Side-chain swaps in a minibinder against a Flavobacterium DUF3575 protein

The target was a DUF3575 domain-containing protein from Flavobacterium.

Target sequence: MKKIILGLLLLPFISIAQNEESKEYKGEIKSNLFDLVVGKSFNVGYEHFLKGNQSVQFDVTLFDTYSYLDASELEKNGLIGLQASYNIYFSKSKKQHGFVFSPYLKYRLGKQEVVDYYNYDYNSNSYTQLTREYDLSGLEAGFGIGHKWLFNDKISLTLGSQIARNFSNSKEISDNYSDINFKAHVTLGFRL

Starting binder sequence: EEEELKSKFESALKKVDDSDDDDDDLIMPAIVLFVVSFFVDPNLFVSFFFKLVRVFLRRSRRRQ

Every complex described here was modeled, and every binding outcome was a prediction drawn from those models rather than a measurement.

The first mutant put phenylalanine in place of the binder's Ser60, which hydrogen-bonded to the backbone of target Lys51, and histidine in place of Gln64, which grazed that lysine. The pair was predicted to be strongly deleterious, so the starting design remained the template. Phe60 rested on target Leu50 without the hydrogen bond, and packing was lost further along its helix, perhaps because the bulky ring disturbed how the helix sat.

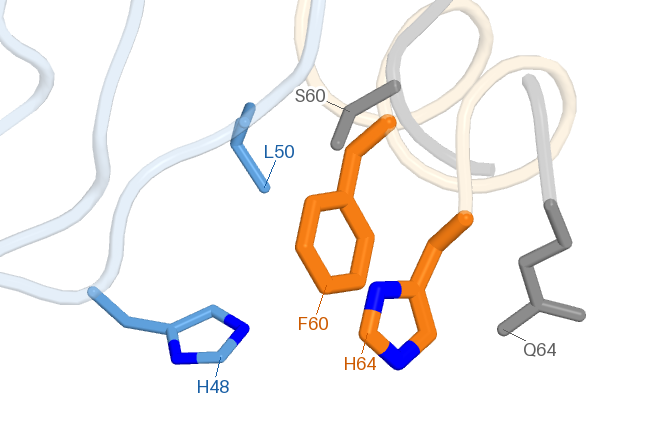
Phenylalanine in place of Ser60 and histidine in place of Gln64, with old side chains gray, new ones orange, and target His48 and Leu50 blue. These views use one predicted model apiece and draw its polar contacts as dashes; the text counts only contacts that most of the models share.

Next came leucine in place of Asp24, tryptophan in place of Phe45, lysine in place of Phe49 and methionine in place of Ser60. Asp24 had touched target Phe90, while the two rings had covered target Ala141 to Phe143 and Pro103 to Leu105, respectively. The prediction was strongly deleterious. No reliable pose emerged; burying a charge and enlarging the neighboring ring were plausible causes.

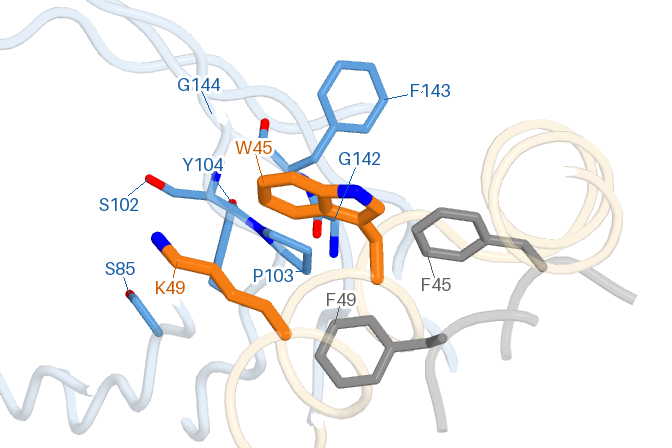
Lysine in place of Phe49 and tryptophan in place of Phe45, overlaid on the template pose near target Pro103, Tyr104 and Phe143.

The same two rings over the target's strands were changed again, with isoleucine in place of Phe45 and valine in place of Phe49. This was predicted to be neutral and was not kept. Ile45 touched target Ala141, Gly142 and Phe167, and Val49 touched Pro103 and Leu105, suggesting that smaller hydrophobic side chains could serve at both positions.

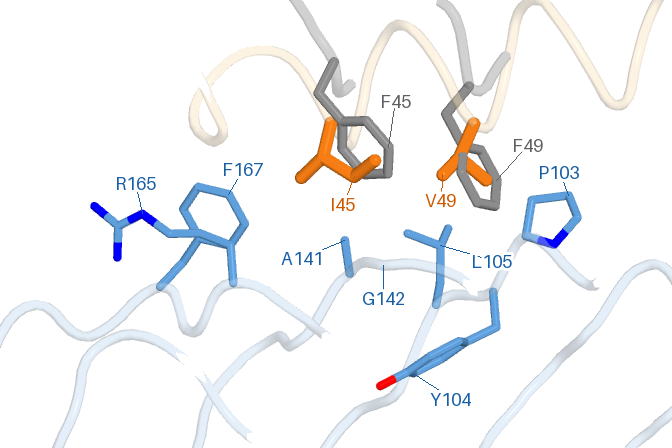
Valine in place of Phe49 and isoleucine in place of Phe45, beside target Pro103, Leu105, Ala141 and Phe167.

Glutamate in place of Phe38 was paired with valine in place of the terminal Gln64. Phe38 had nestled against target Phe143, Ile163, Ala164 and Arg165, its backbone hydrogen-bonding to the arginine. These swaps were predicted to be severely deleterious. The binder could not be placed with confidence, possibly because a carboxylate suited this largely nonpolar patch poorly despite the nearby arginine.

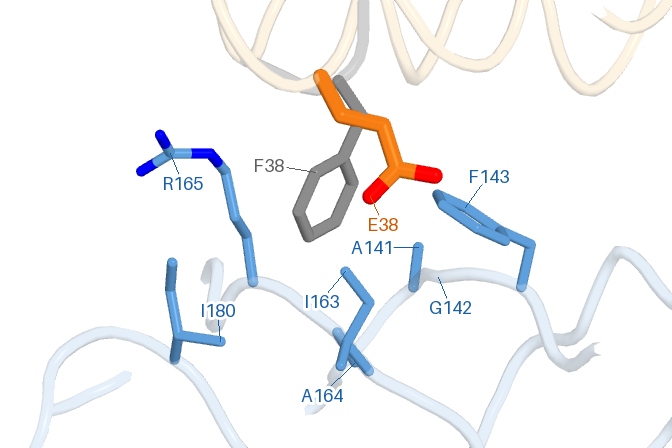
Glutamate in place of Phe38, overlaid on the template pose near target Phe143, Ile163 and Arg165.

Another mutant had tyrosine in place of Asp24, which lay on target Phe90, and leucine in place of Val46, which lay on target Phe167. Predicted to be beneficial, it became the template. Leu46 kept the Phe167 contact, while Tyr24 only brushed Phe90. The longer leucine may have fitted more snugly, but the contacts did not show which swap mattered.

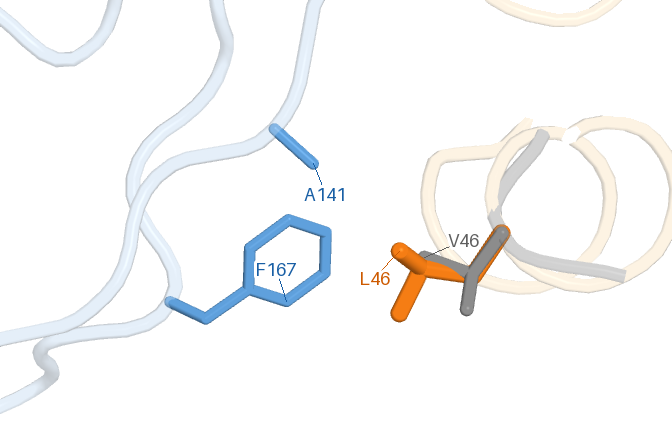
Leucine in place of Val46, beside target Ala141 and Phe167.

Phenylalanine then went in place of Ile31, which touched target Phe90 and Phe101, and valine went back in place of Leu46, against target Phe167. The result was predicted to be strongly deleterious. Phe31 added target Ile88 to its partners and Val46 still reached Phe167, so the contacts offered no clear explanation. Crowding by the ring or loss of the leucine could have contributed.

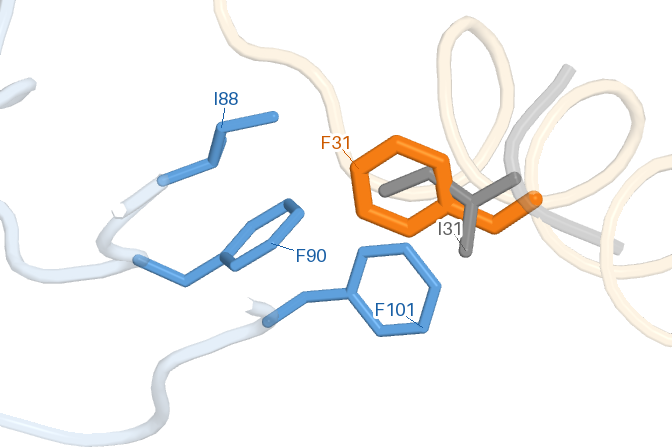
Phenylalanine in place of Ile31, beside target Ile88, Phe90 and Phe101.

Glutamate in place of Pro29, which had no consistent target partner, came with valine in place of Ser60, which in this template rested on target Leu50. The predicted effect was neutral, and the template stood. Glu29 stayed out of the interface and Val60 kept the Leu50 contact, so position 60 seemed to tolerate a small nonpolar side chain.

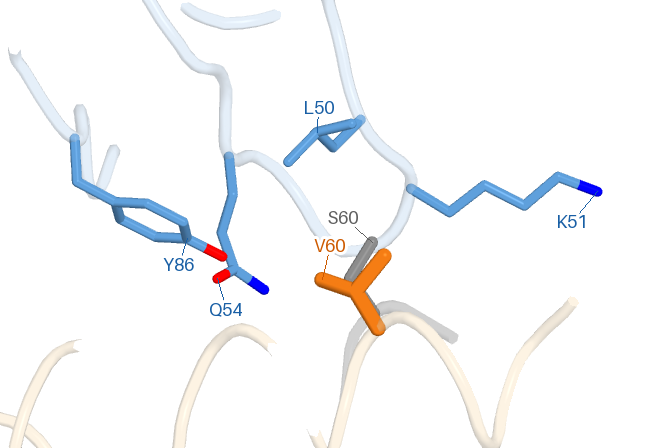
Valine in place of Ser60, beside target Leu50, Lys51, Gln54 and Tyr86.

The next mutant placed tyrosine in place of both Ile27, on target Phe90, and Pro42, on target Arg165 and Phe167. It was predicted to be deleterious. Tyr27 additionally reached target Ile88, and Tyr42 hydrogen-bonded to the target backbone from Arg165 to Phe167. The added contacts did not explain the decline, though proline may have helped shape the start of the binder's third helix.

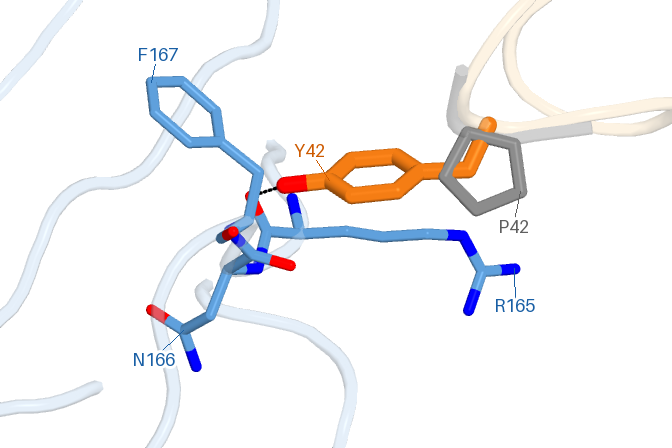
Tyrosine in place of Pro42, beside target Arg165, Asn166 and Phe167.

Tryptophan in place of Phe38, in the patch around target Ile163, was combined with valine in place of Phe56, which contacted target Gln54, Tyr86 and Ile88. A strongly deleterious effect was predicted. The modeling gave no dependable pose. Both replacements were hydrophobic, so size was the likelier problem: too much at 38, too little at 56, or both.

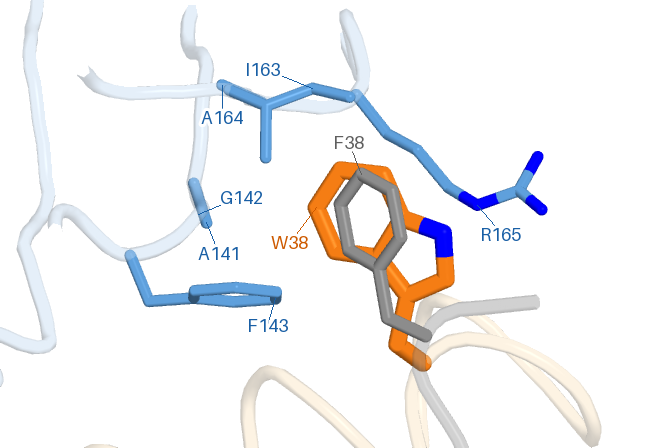
Tryptophan in place of Phe38, beside target Phe143, Ile163 and Arg165.

A broader mutant carried lysine in place of Phe38, tyrosine in place of Phe39, isoleucine in place of Pro42 and asparagine in place of Gln64. The first three had bordered target Arg165, Phe39 only lightly, and Gln64 had skimmed target Lys51. This too was predicted to be strongly deleterious, with no trustworthy pose. A lysine in a nonpolar patch beside an arginine was the obvious suspect, although it was not tested alone.

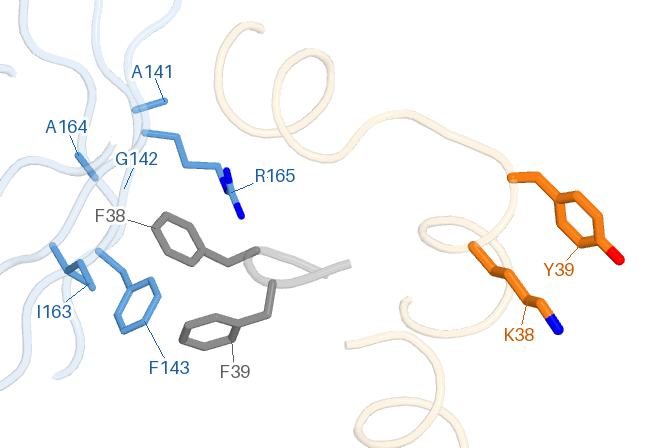
Lysine in place of Phe38 and tyrosine in place of Phe39, overlaid on the template pose near target Phe143, Ile163 and Arg165.

Valine in place of Leu52, which just reached target Pro103, accompanied tyrosine in place of Arg63, which lay along target Lys51 and Gly52. The mutant was predicted to be neutral and was set aside. Both new residues kept the old partners, suggesting that the charge at 63 was dispensable.

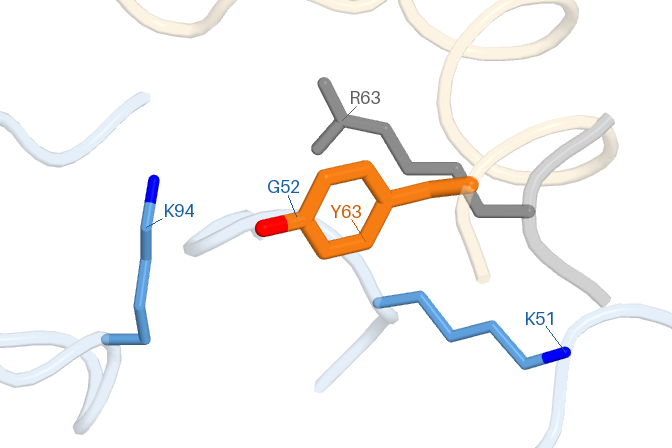
Tyrosine in place of Arg63, beside target Lys51, Gly52 and Lys94.

Glycine in place of Glu1, outside the interface, was tried with histidine in place of Phe49, which covered target Pro103, Tyr104 and Leu105. The prediction was beneficial, and both swaps entered the template. His49 kept that packing and added hydrogen bonds to the backbones of target Tyr104 and Gly142. A flat ring able to satisfy polar backbone groups plausibly suited this spot, though a contribution from Gly1 could not be excluded.

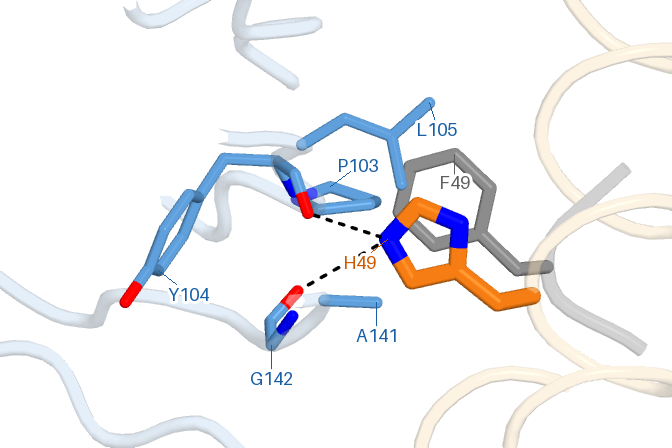
Histidine in place of Phe49, beside target Pro103, Tyr104, Leu105 and Gly142.

Then came serine in place of Asp22, tryptophan in place of Met28, methionine in place of Ile31 and glutamate in place of Phe34. Asp22 had hydrogen-bonded to target Gln54, and the others had together covered target Phe90, Phe101 and Phe143. The set was predicted to be highly deleterious. Trp28 and Met31 gained target Phe99, but Ser22 lost the hydrogen bond and Glu34 lost Phe143. A charge among aromatic rings was probably costly.

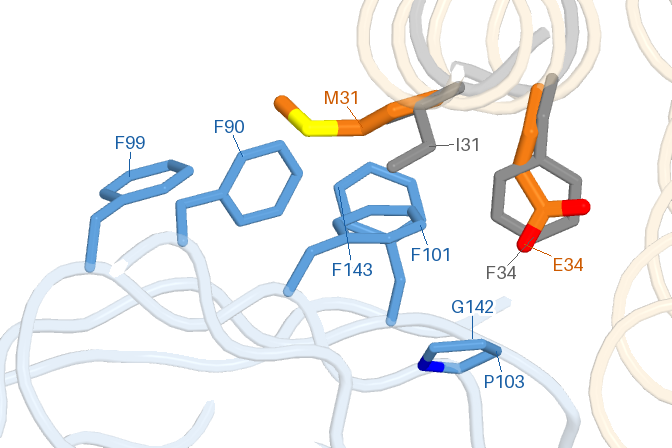
Methionine in place of Ile31 and glutamate in place of Phe34, beside target Phe90, Phe99, Phe101 and Phe143.

Another mutant combined glutamate in place of Lys6 and arginine in place of Ser7, both off the interface, with tyrosine in place of Phe34 and phenylalanine in place of Leu52. Phe34 had pressed on target Phe101 and Phe143, whereas Leu52 had scarcely reached Phe101 and Pro103. It was predicted to be beneficial, and all four swaps were carried forward. Tyr34 added target Pro103 and hydrogen-bonded to the Gly142 backbone, which His49 released, while Phe52 settled against target Ile88, Phe101 and Pro103. Fuller coverage of this hydrophobic surface was a likely reason, although no single swap was isolated.

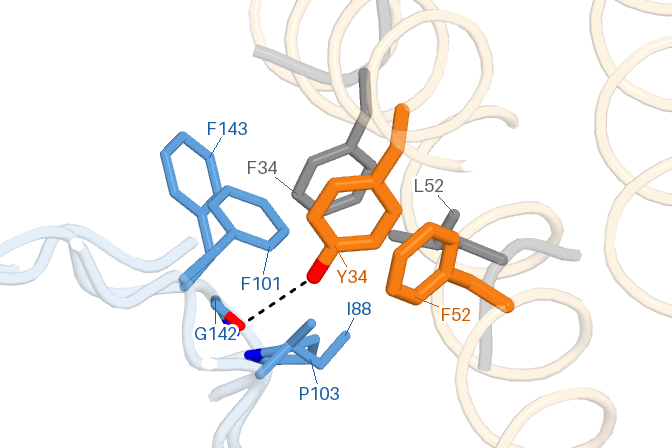
Tyrosine in place of Phe34 and phenylalanine in place of Leu52, beside target Ile88, Phe101, Pro103 and Gly142.

Serine in place of Ile27, on target Phe90, was paired with tyrosine in place of Phe45, over target Ala141 to Phe143. Together they were predicted to be strongly deleterious. Tyr45 kept its packing and hydrogen-bonded to the Gly142 backbone, but Ser27 lost touch with the target. The cost may have come from uncovering Phe90, or from a hydroxyl competing with the binder's Tyr34.

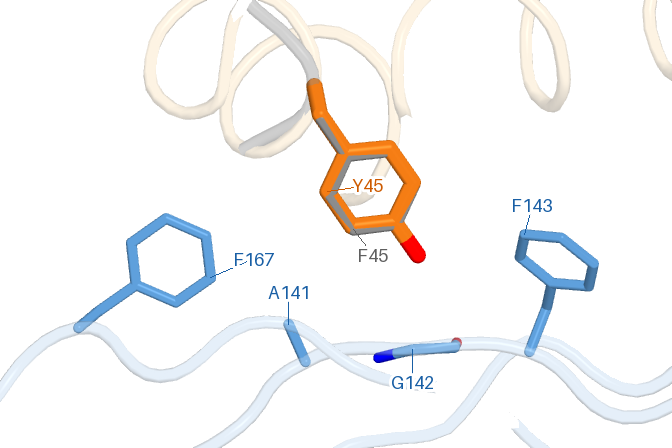
Tyrosine in place of Phe45, beside target Ala141, Gly142, Phe143 and Phe167.

Alanine in place of Tyr34 and methionine in place of Phe45 changed two residues that met at target Gly142 and Phe143. The predicted outcome was sharply deleterious. Ala34 made no lasting contact, and Met45 touched target Ala141 and Phe167. Since isoleucine had been tolerated at 45 in an earlier mutant, the gap left at 34 seemed the likelier cause.

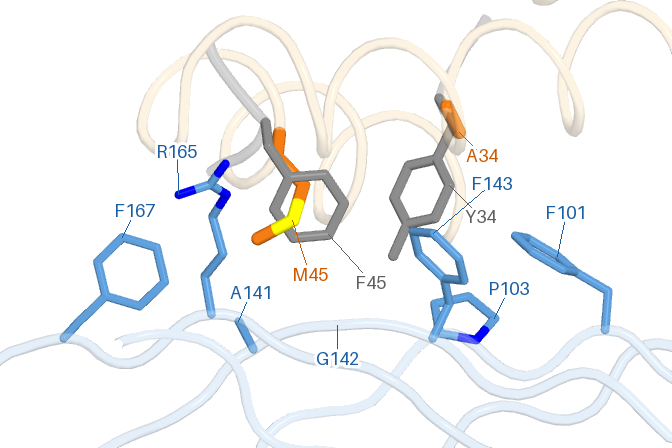
Methionine in place of Phe45 and alanine in place of Tyr34, beside target Phe101, Ala141, Phe143 and Phe167.

A mutant of the third helix had isoleucine in place of His49, leucine in place of Phe50, tryptophan in place of Phe52 and isoleucine in place of Phe56. His49 had hydrogen-bonded to target Tyr104, Phe50 had grazed Leu105, and the other two rings had shared target Ile88. It was predicted to be strongly deleterious. The binder shifted, with Ile49 lacking the hydrogen bond, Trp52 reaching target Tyr86, and Ile56 retaining only Tyr86. Redistributing so much bulk probably spoiled the fit.

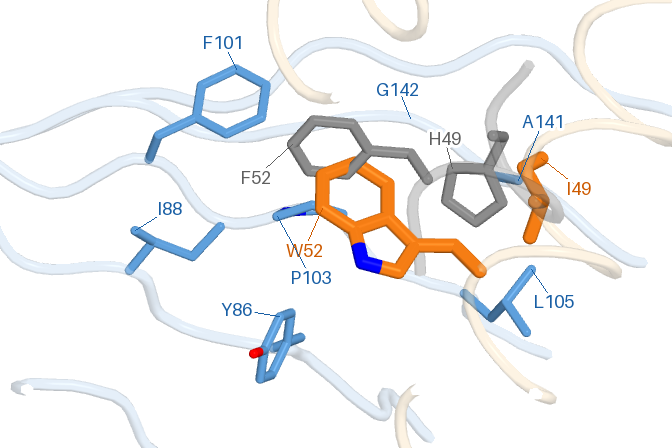
Tryptophan in place of Phe52 and isoleucine in place of His49, beside target Tyr86, Ile88, Pro103 and Leu105.

The best design overall was the template carrying Gly1, Glu6, Arg7, Tyr24, Tyr34, Leu46, His49 and Phe52, a combination predicted to be strongly beneficial relative to the start.

Final binder sequence: GEEELERKFESALKKVDDSDDDDYDLIMPAIVLYVVSFFVDPNLFLSFHFKFVRVFLRRSRRRQ

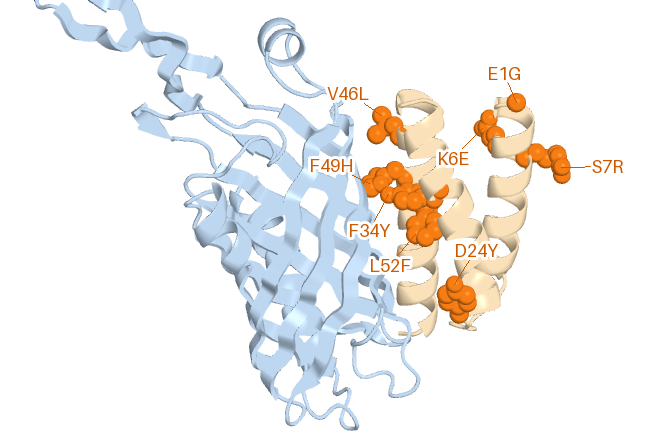
The whole final complex, with the target pale blue, the binder pale orange and side chains that differ from the start as orange spheres.

The predictions favored two binder helices covering the target's hydrophobic strands with closely fitting side chains. On one helix, that meant nonpolar residues at 27, 28, 31 and 35 over target Phe90, Phe101 and Phe143, an aromatic ring at 34, and phenylalanine at 38 against target Ile163 and Arg165. On the other, it meant proline at 42, a hydrophobic residue at 45, leucine at 46 against target Phe167, and phenylalanines at 52 and 56 around target Ile88. Polar groups were favored on rings that kept their packing while reaching the target backbone, as with the binder's Tyr34 and His49, and the edge positions 60 and 63 allowed some variation.

The predictions disfavored mutants that put a charge at binder position 34, 38 or 49, shrank 27, 34 or 56, or added bulk at 31, 38, 42 or 60. Because those swaps always came with others, each warning remained an inference. Extra contacts or hydrogen bonds alone did not ensure better predicted binding.